Trying substitutions in a nanobody against a phosphotyrosine protein phosphatase domain

The target is the phosphotyrosine protein phosphatase I domain-containing protein from a Syntrophobacteraceae bacterium.

Target sequence: MDEVQRKILFVCYGNACRSIMAEALARHYLGSSIQAASAGIAPLGHIPENTLLVLEELEVPSMGLHSKSIDAVPLDRFDCIINLSDMPLQAFIPRRFHDKVVDCHIQDPFGGSLDTYRKTRDLIEQVITNKLSGW

Starting nanobody, numbered sequentially like the target: QVQLVESGGGSVQAGGSLRLSCAASGYTLSKTAVAWFRQAPGKGDERVAVIVFTRDATNYADSVKGRFTISQDNAKNTVYLQMNSLKPEDTALYYCASGPPRRRMGAGANWGQGTQVTVSS

Folding the sequences together gives this model.
Amino acid sequence: MDEVQRKILFVCYGNACRSIMAEALARHYLGSSIQAASAGIAPLGHIPENTLLVLEELEVPSMGLHSKSIDAVPLDRFDCIINLSDMPLQAFIPRRFHDKVVDCHIQDPFGGSLDTYRKTRDLIEQVITNKLSGW
Amino acid sequence: QVQLVESGGGSVQAGGSLRLSCAASGYTLSKTAVAWFRQAPGKGDERVAVIVFTRDATNYADSVKGRFTISQDNAKNTVYLQMNSLKPEDTALYYCASGPPRRRMGAGANWGQGTQVTVSS
Repeated sequence: MDEVQRKILFVCYGNACRSIMAEALARHYLGSSIQAASAGIAPLGHIPENTLLVLEELEVPSMGLHSKSIDAVPLDRFDCIINLSDMPLQAFIPRRFHDKVVDCHIQDPFGGSLDTYRKTRDLIEQVITNKLSGW
Repeated sequence: QVQLVESGGGSVQAGGSLRLSCAASGYTLSKTAVAWFRQAPGKGDERVAVIVFTRDATNYADSVKGRFTISQDNAKNTVYLQMNSLKPEDTALYYCASGPPRRRMGAGANWGQGTQVTVSS
């Protein structure tokens, strides 16, 4: 096994739902092989209760998670930037980082029911466990 | 293939105006987001303006608010940056960026060279 963990940044629009879930789930399932972080294109500034609740339902820790701007993140330190939003992330980051972007759009649950948040969590869990585990 | 070509730069005295153009081929700008970045010597890239067509929204860096306006002409598949009340601090290489239409494009492919803006005091 490699001594160096892969560094992955999950990005959504608000860094409040999808990318927060992705950071938490990636730490929980893949923390021995990756370092996960998250950011938002236009950060909400806080994490909605439903985001935390659906993580708690799976006993996935949420300590230390917070909503933050992609502009505050040192993009040069990441190996991969996973775009969970429907936005063209390349319009929001310098062109020298565009090679790191992988698009994986997941529908924004914000403003939806708790079941909508659960569906979002489950889709992200599948991405984490099925598509990223072999990185 | 997707290509973005910047134009409209040049030299201007402080207080002057310039209009930059970002023309796209092989790509429909009105279905995406487009931003203008600038790169000054010895500084990192600064995102100065962004237009998000799917959300009908624009955002500007604090350093250019009230002076720069991003807009588009869908018929020409072109995005503009109108720069008024220019300052020497606005001197930089300006380039536009957008997401590729598909992940099939090679990273960094088909970007333009940028367009130089020089503002003399």

Binding was never measured, and every structure and effect described here comes from a prediction model.

Trial 1 changes the binder's alanine 33 to phenylalanine, valine 52 to alanine and arginine 55 to asparagine. The variant's predicted affinity is much lower than that of the current lead, the starting nanobody. In the lead, Ala33 in CDR1 rests against the target's Pro88 and Phe92, while in CDR2, Val52 meets Met87 and Phe92, and Arg55 lies along Tyr13 and Met87. The variant cannot be placed reliably, but it may crowd this hydrophobic patch at one position while withdrawing from it at the others.

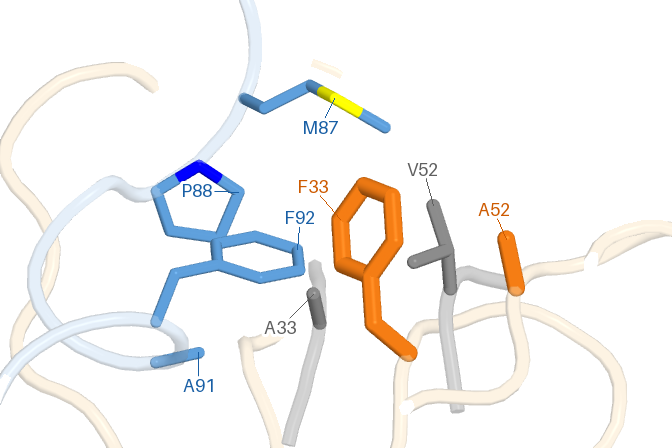
Alanine 33 to phenylalanine and valine 52 to alanine near Met87, Pro88 and Phe92, with old side chains gray, new ones orange and target residues blue. Throughout, dashed lines are the polar contacts of just the one model drawn; the text counts only contacts that most of the models share.

Trial 2 changes alanine 35 to tyrosine, arginine 55 to phenylalanine and alanine 107 to lysine. In the model, this makes the binder far less sticky toward the target, and its position becomes uncertain. The binder's Ala35 sits against the target's Ala91, where a tyrosine ring may not fit. Phe55 also gives up arginine's charge and flexibility. Ala107, in CDR3, has no stable contact to lose.

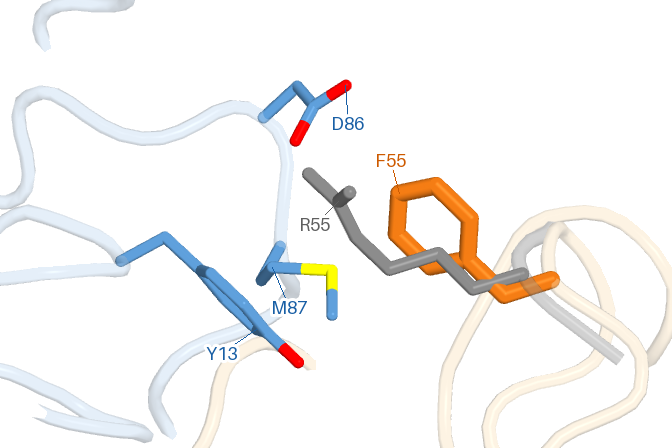
Arginine 55 to phenylalanine, overlaid on the earlier pose beside the target's Tyr13, Asp86 and Met87.

Trial 3 changes arginine 103 to proline and alanine 107 to threonine, both in CDR3. The model suggests that recognition of the target is essentially unaffected. Neither original residue holds a steady contact. Pro103 now lies against the target's Asp86, Met87 and Asp103, Thr107 hydrogen bonds to that same Asp103, and the binder's Arg102 forms a backbone hydrogen bond with Asp86. Added contacts need not mean a better design, and the lead is kept.

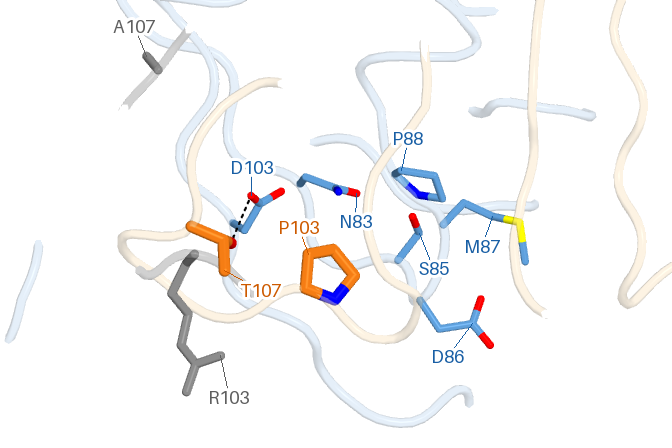
Arginine 103 to proline and alanine 107 to threonine near the target's Asp86, Met87 and Asp103, with the old binder overlaid on the new pose.

Trial 4 changes threonine 32 to tyrosine and alanine 35 to methionine in CDR1. Together they sharply weaken predicted affinity. Thr32 only grazes the target's Pro88, and Ala35 meets Ala91. No dependable structure emerges, but methionine, although hydrophobic, may be too long for a space that alanine occupies.

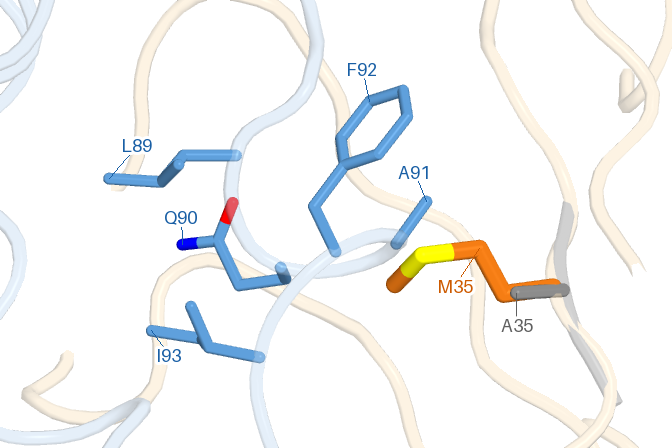
Alanine 35 to methionine, overlaid on the earlier pose near the target's Gln90, Ala91 and Phe92.

Trial 5 changes valine 52 to tryptophan, threonine 54 to tryptophan and alanine 107 to tyrosine. Carrying these, the binder is expected to attach much less firmly, with no clear placement. Val52 covers the target's Met87 and Phe92, and Thr54 skims Met87. Since variants with a smaller and a larger residue at position 52 both lose, the fit there may depend on valine's size.

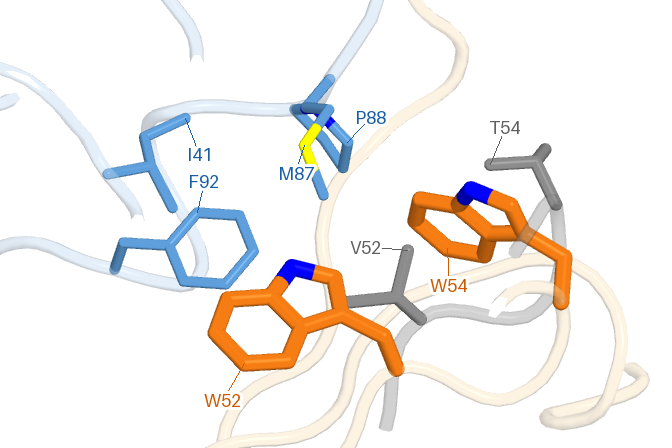
Valine 52 to tryptophan and threonine 54 to tryptophan near the target's Ile41, Met87 and Phe92.

Trial 6 changes valine 34 to asparagine, threonine 54 to glycine and glycine 99 to tyrosine. This variant is predicted to bind about as well as the current lead, which stays. In CDR3, Tyr99 presses on the target's Pro88, Gln90 and Ala91, which glycine only brushed, while positions 34 and 54 give up faint contacts. The binder shifts, so that its framework Asp45 gains hydrogen bonds to Arg95 and Arg96 but its Phe37 leaves Ala91, Phe92 and Ile93. Gains and losses appear to cancel.

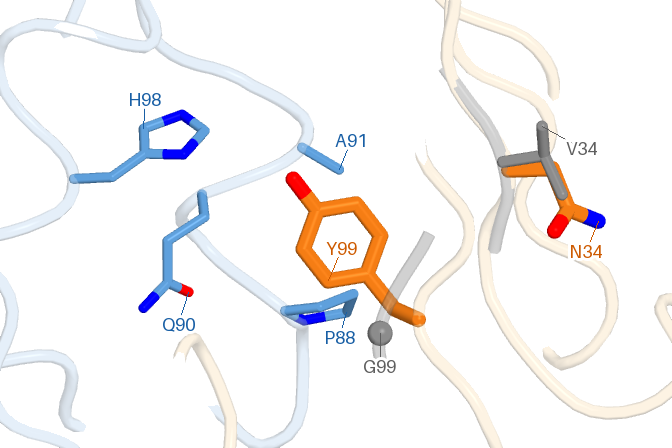
Glycine 99 to tyrosine and valine 34 to asparagine near the target's Pro88, Gln90 and Ala91, with the old binder overlaid on the new pose.

Trial 7 changes alanine 97 to leucine and serine 98 to threonine at the base of CDR3. Predicted affinity falls below that of the current lead. Both original residues lightly touch the target's Gln90 and Ala91, and Ala97 also reaches His98. The variant's placement is unclear, but a light contact need not mean there is room for a branched side chain.

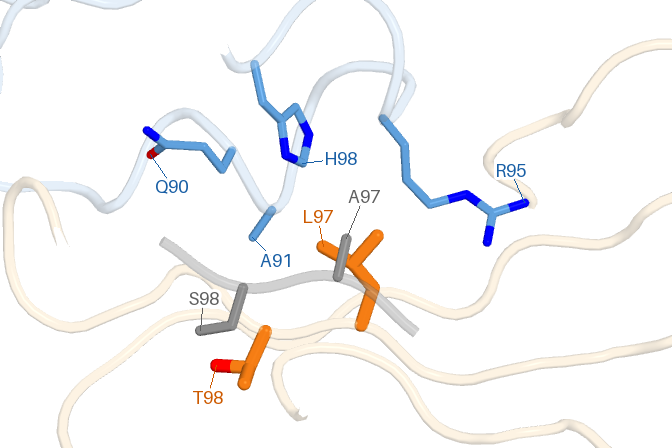
Alanine 97 to leucine and serine 98 to threonine near the target's Gln90, Ala91 and His98.

Trial 8 changes alanine 33 to valine, glycine 99 to asparagine and proline 100 to threonine. The modelled binder becomes much less sticky and finds no settled position. Position 99 has already accepted tyrosine, so added size there is an unlikely cause. Valine may instead crowd the target's Pro88 and Phe92, or removing Pro100, which skims Gln90, may loosen CDR3.

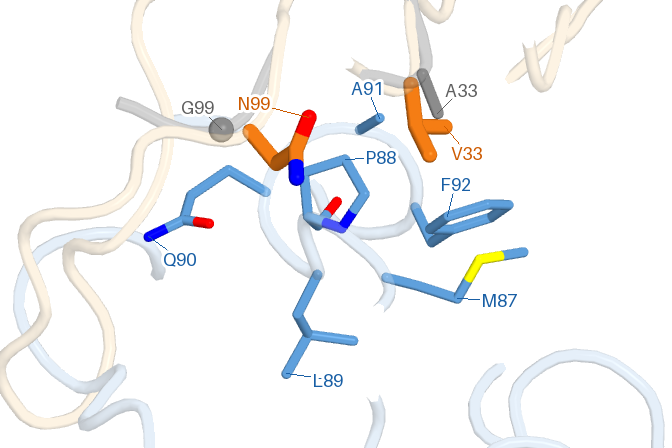
Alanine 33 to valine and glycine 99 to asparagine, overlaid on the earlier pose near the target's Pro88, Ala91 and Phe92.

Trial 9 changes alanine 33 to phenylalanine, alanine 35 to lysine and valine 52 to arginine. The model suggests that this severely hinders recognition, and it offers no trustworthy complex. The original side chains are small and nonpolar, and between them cover the target's Met87, Pro88, Ala91 and Phe92. The replacements add bulk and charge, and burying a charge without a partner is generally costly.

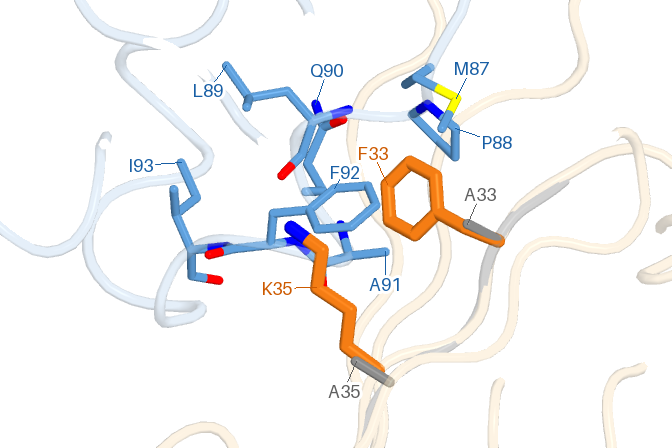
Alanine 33 to phenylalanine and alanine 35 to lysine, overlaid on the earlier pose near the target's Pro88, Ala91 and Phe92.

Trial 10 changes threonine 32 to asparagine, arginine 55 to lysine and serine 98 to alanine. These substitutions greatly weaken computed affinity and leave the pose unresolved. The binder's Thr32 and Ser98 make only marginal contacts, whereas Arg55 lies against the target's Tyr13 and Met87. Lysine keeps the charge but, like asparagine and phenylalanine, lacks arginine's long reach ending in a flat guanidinium group, which may matter here.

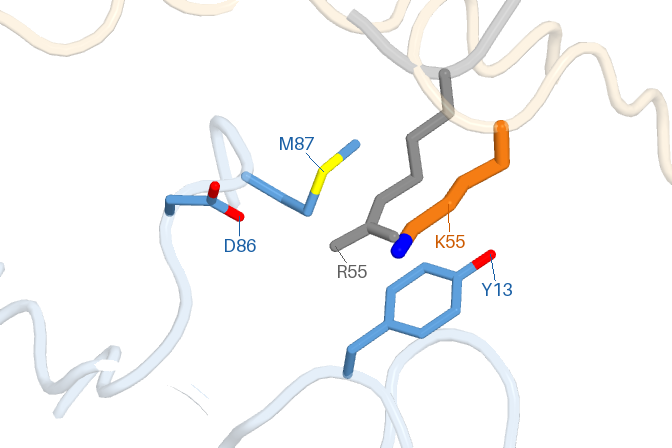
Arginine 55 to lysine beside the target's Tyr13, Asp86 and Met87.

Trial 11 changes threonine 32 to tyrosine and glycine 108 to lysine. With these, the binder is expected to hold on far less firmly. Thr32 is only just in reach of the target's Pro88, Gly108 in CDR3 has no lasting contact, and the variant cannot be positioned with confidence. The contacts do not explain the loss, though altered loop shape might.

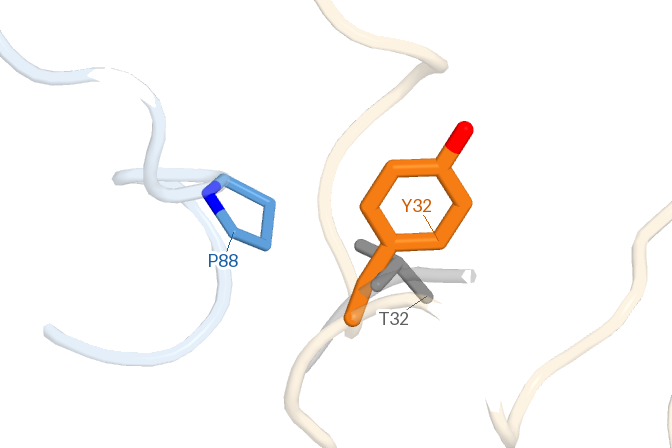
Threonine 32 to tyrosine beside the target's Pro88.

Trial 12 changes proline 100 to aspartate and glycine 108 to leucine. The prediction is that this variant binds much worse, again without a definite pose. Little direct contact is at stake, just Pro100 brushing the target's Gln90. However, proline restricts a backbone and glycine permits unusual turns, so these residues may help shape CDR3.

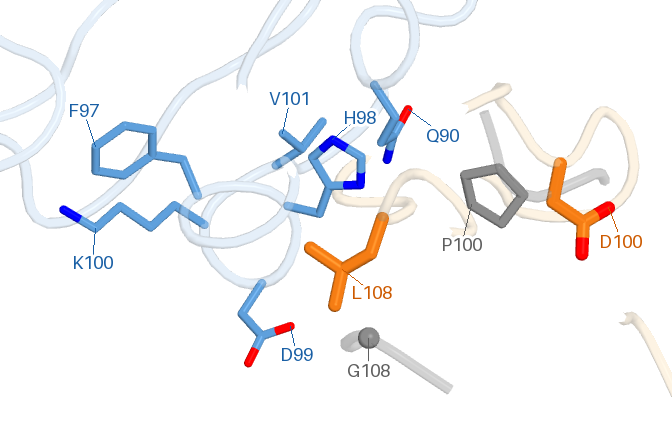
Proline 100 to aspartate and glycine 108 to leucine, overlaid on the earlier pose near the target's Gln90, Phe97 and His98.

Trial 13 changes alanine 33 to proline, arginine 55 to lysine and proline 100 to isoleucine. Affinity, as modelled, is lower than that of the current lead, and the placement is uncertain. Proline removes a backbone hydrogen bond donor where Ala33 faces the target's Pro88 and Phe92. All three positions have appeared in earlier losing variants, so the cause cannot be singled out.

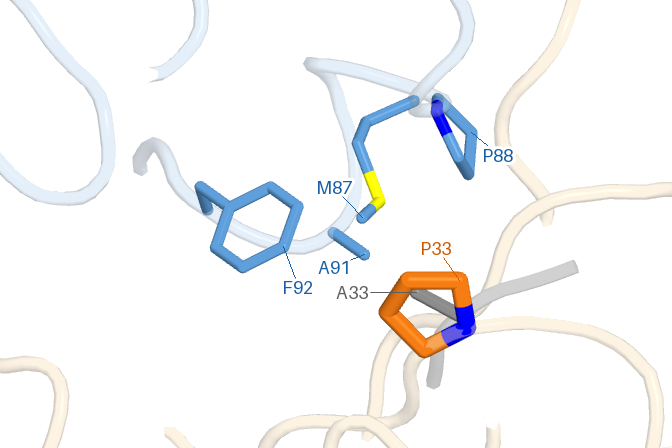
Alanine 33 to proline near the target's Met87, Pro88 and Phe92.

Trial 14 changes alanine 57 to leucine, alanine 107 to threonine and alanine 109 to leucine. In the model, this makes the binder far stickier, and the variant becomes the current lead. None of these alanines had a stable contact. Leu57 in CDR2 now reaches the target's Tyr13 and Phe92, and Leu109 in CDR3 reaches Gln90 and Ala91, while Thr107 remains unengaged. The binder also shifts: its Phe37 trades Phe92 and Ile93 for His98, and its Asp45 leaves Pro94 and hydrogen bonds to the backbone of Arg95. The leucines plausibly extend the hydrophobic contact where there is room, although neither is tested alone.

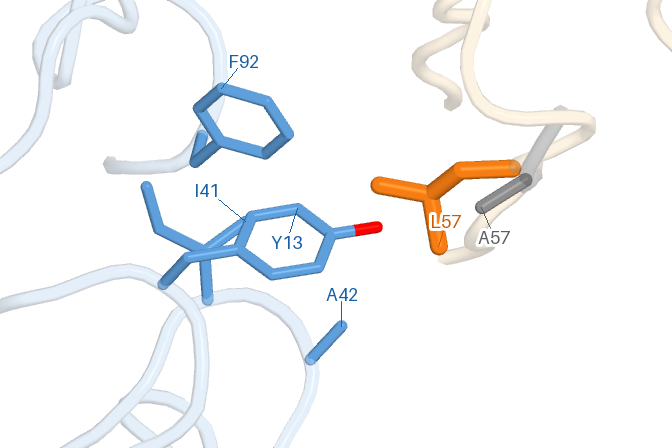
Alanine 57 to leucine near the target's Tyr13, Ile41 and Phe92, with the old binder overlaid on the new pose.

Trial 15 changes threonine 32 to valine and alanine 33 to serine in the new lead. The model suggests that recognition suffers greatly, and no convincing pose remains. Valine removes a hydroxyl near the target's Pro88, while serine adds one against the nonpolar Pro88 and Phe92. Sizes hardly change, so polarity may matter here as well as fit.

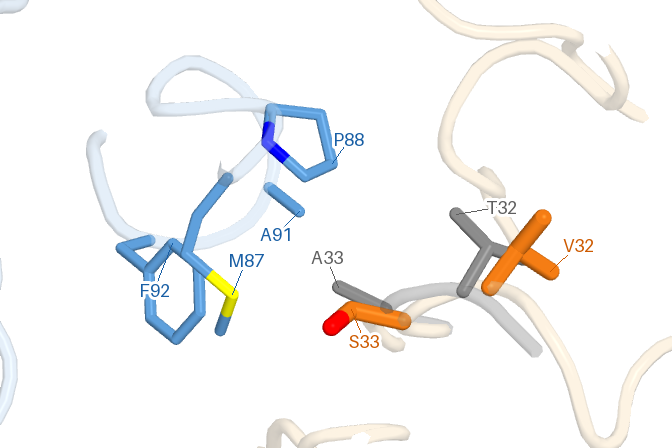
Alanine 33 to serine and threonine 32 to valine, overlaid on the earlier pose near the target's Pro88 and Phe92.

Trial 16 changes glycine 99 to aspartate and arginine 102 to glycine. The pair improves predicted affinity and is carried forward into the current lead. Asp99 rests on the target's Pro88, which glycine only grazed, and position 102 has no steady contact before or after. In the framework, the binder's Asp45 regains Pro94 and a salt bridge with Arg96, and Arg47 gains Ala91, although Ala33 in CDR1 loses Phe92. The substitutions may help CDR3 settle, perhaps by reducing its positive charge, but their shares cannot be separated.

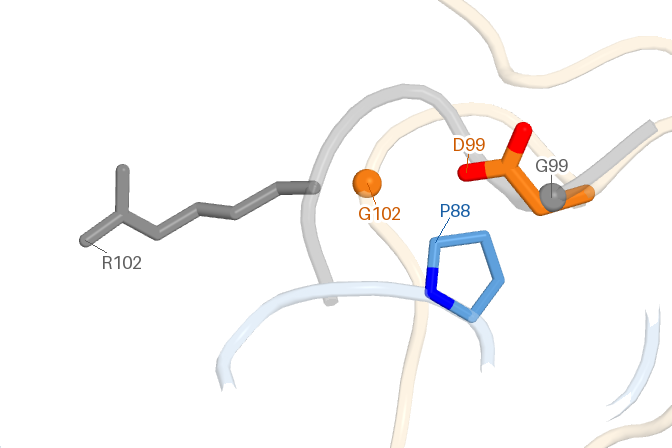
Glycine 99 to aspartate and arginine 102 to glycine, shown with the target's Pro88.

Trial 17 changes leucine 57 to phenylalanine, arginine 103 to lysine and glycine 106 to histidine. Carrying these, the binder is predicted to attach much less firmly. Phe57 keeps the target's Phe92 and adds Ile41 and Ala42, and His106 makes a backbone hydrogen bond to Gln90. However, in this lead the binder's Arg103 lies on Pro88 and forms a salt bridge with the target's Asp103, and lysine keeps neither contact. The binder's Arg47 also leaves Ala91. These losses seem to outweigh the gains.

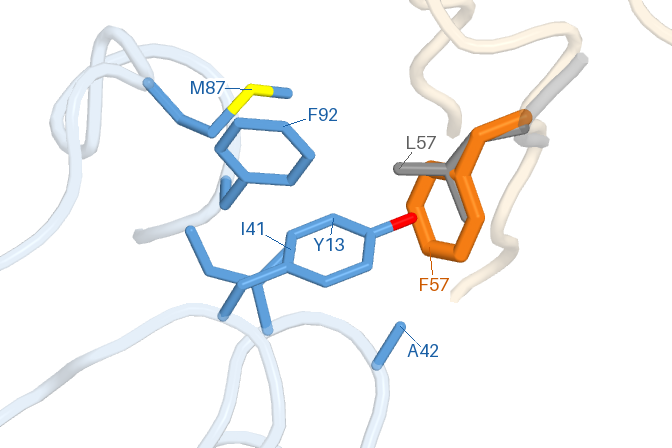
Leucine 57 to phenylalanine near the target's Ile41, Ala42 and Phe92.

Trial 18 changes arginine 103 to glycine, methionine 105 to glutamate and leucine 109 to valine. This variant is expected to bind far worse. All three CDR3 positions lose their hold: Arg103 on the target's Pro88 and Asp103, Met105 on Asp103, and Leu109 on Gln90. Glutamate may be repelled by that aspartate, and valine may be too short. The binder shifts and its Glu6 gains a salt bridge with the target's Arg95, but Ala35 leaves Ala91 and Phe37 leaves His98. Replacing Arg103 was tolerated in trial 3, when it had no steady contact, so its value probably depends on the surrounding loop.

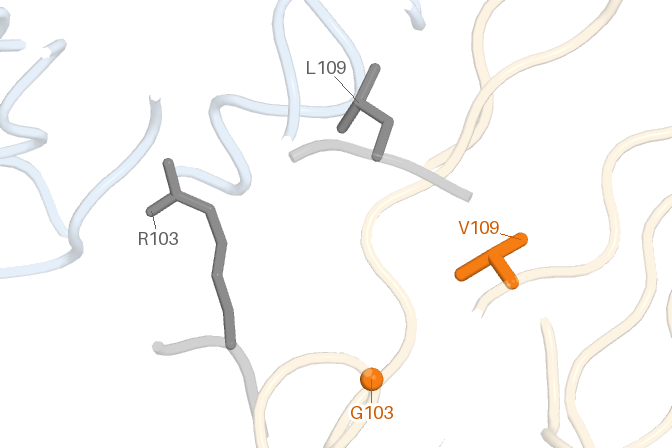
Arginine 103 to glycine and leucine 109 to valine, with the old binder overlaid on the new pose and no target residue near enough to draw.

The best design is the lead from trial 16, which carries Leu57, Asp99, Gly102, Thr107 and Leu109. It is predicted to bind far better than the starting nanobody, and the model is confident of its interface.

Final sequence: QVQLVESGGGSVQAGGSLRLSCAASGYTLSKTAVAWFRQAPGKGDERVAVIVFTRDLTNYADSVKGRFTISQDNAKNTVYLQMNSLKPEDTALYYCASDPPGRRMGTGLNWGQGTQVTVSS

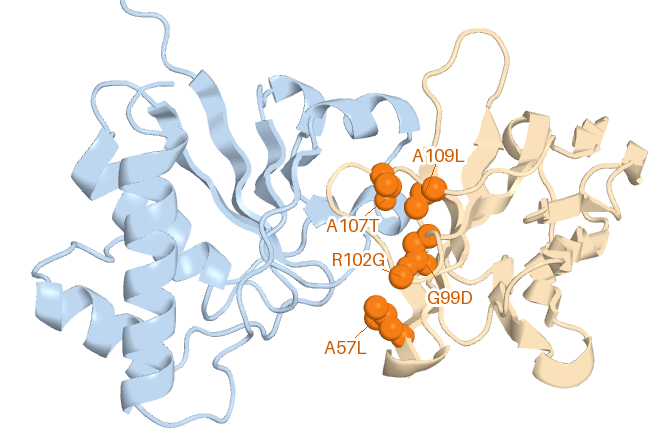
The final complex, with the target pale blue, the binder pale orange and side chains that differ from the start as orange spheres.

The predictions favor a close, largely nonpolar fit around the target's Met87, Pro88, Ala91 and Phe92. The binder supplies it with small alanines at 33 and 35, valines at 50 and 52, and framework Arg47, which also hydrogen bonds to the backbone of Phe92. Leucines at 57 and 109 extend the contact over Phe92 and Gln90, while Asp99 touches Pro88. The untouched framework residues Phe37 and Trp111 cover the target's His98 along with Pro94 and Arg95, respectively.

Around this patch, the model favors complementary charges: the binder's Asp45 with the target's Arg96, Arg55 with Asp86, and Arg103, supported by Met105, with Asp103. It disfavors variants that add bulk or polarity at 33 and 35, resize Val52, swap the paired arginines even for lysine, or replace Thr32, Pro100 or Gly108. Because the substitutions come in groups, these preferences are inferences. The largest predicted gain comes with keeping the existing core and adding moderate hydrophobic side chains at its unused edges.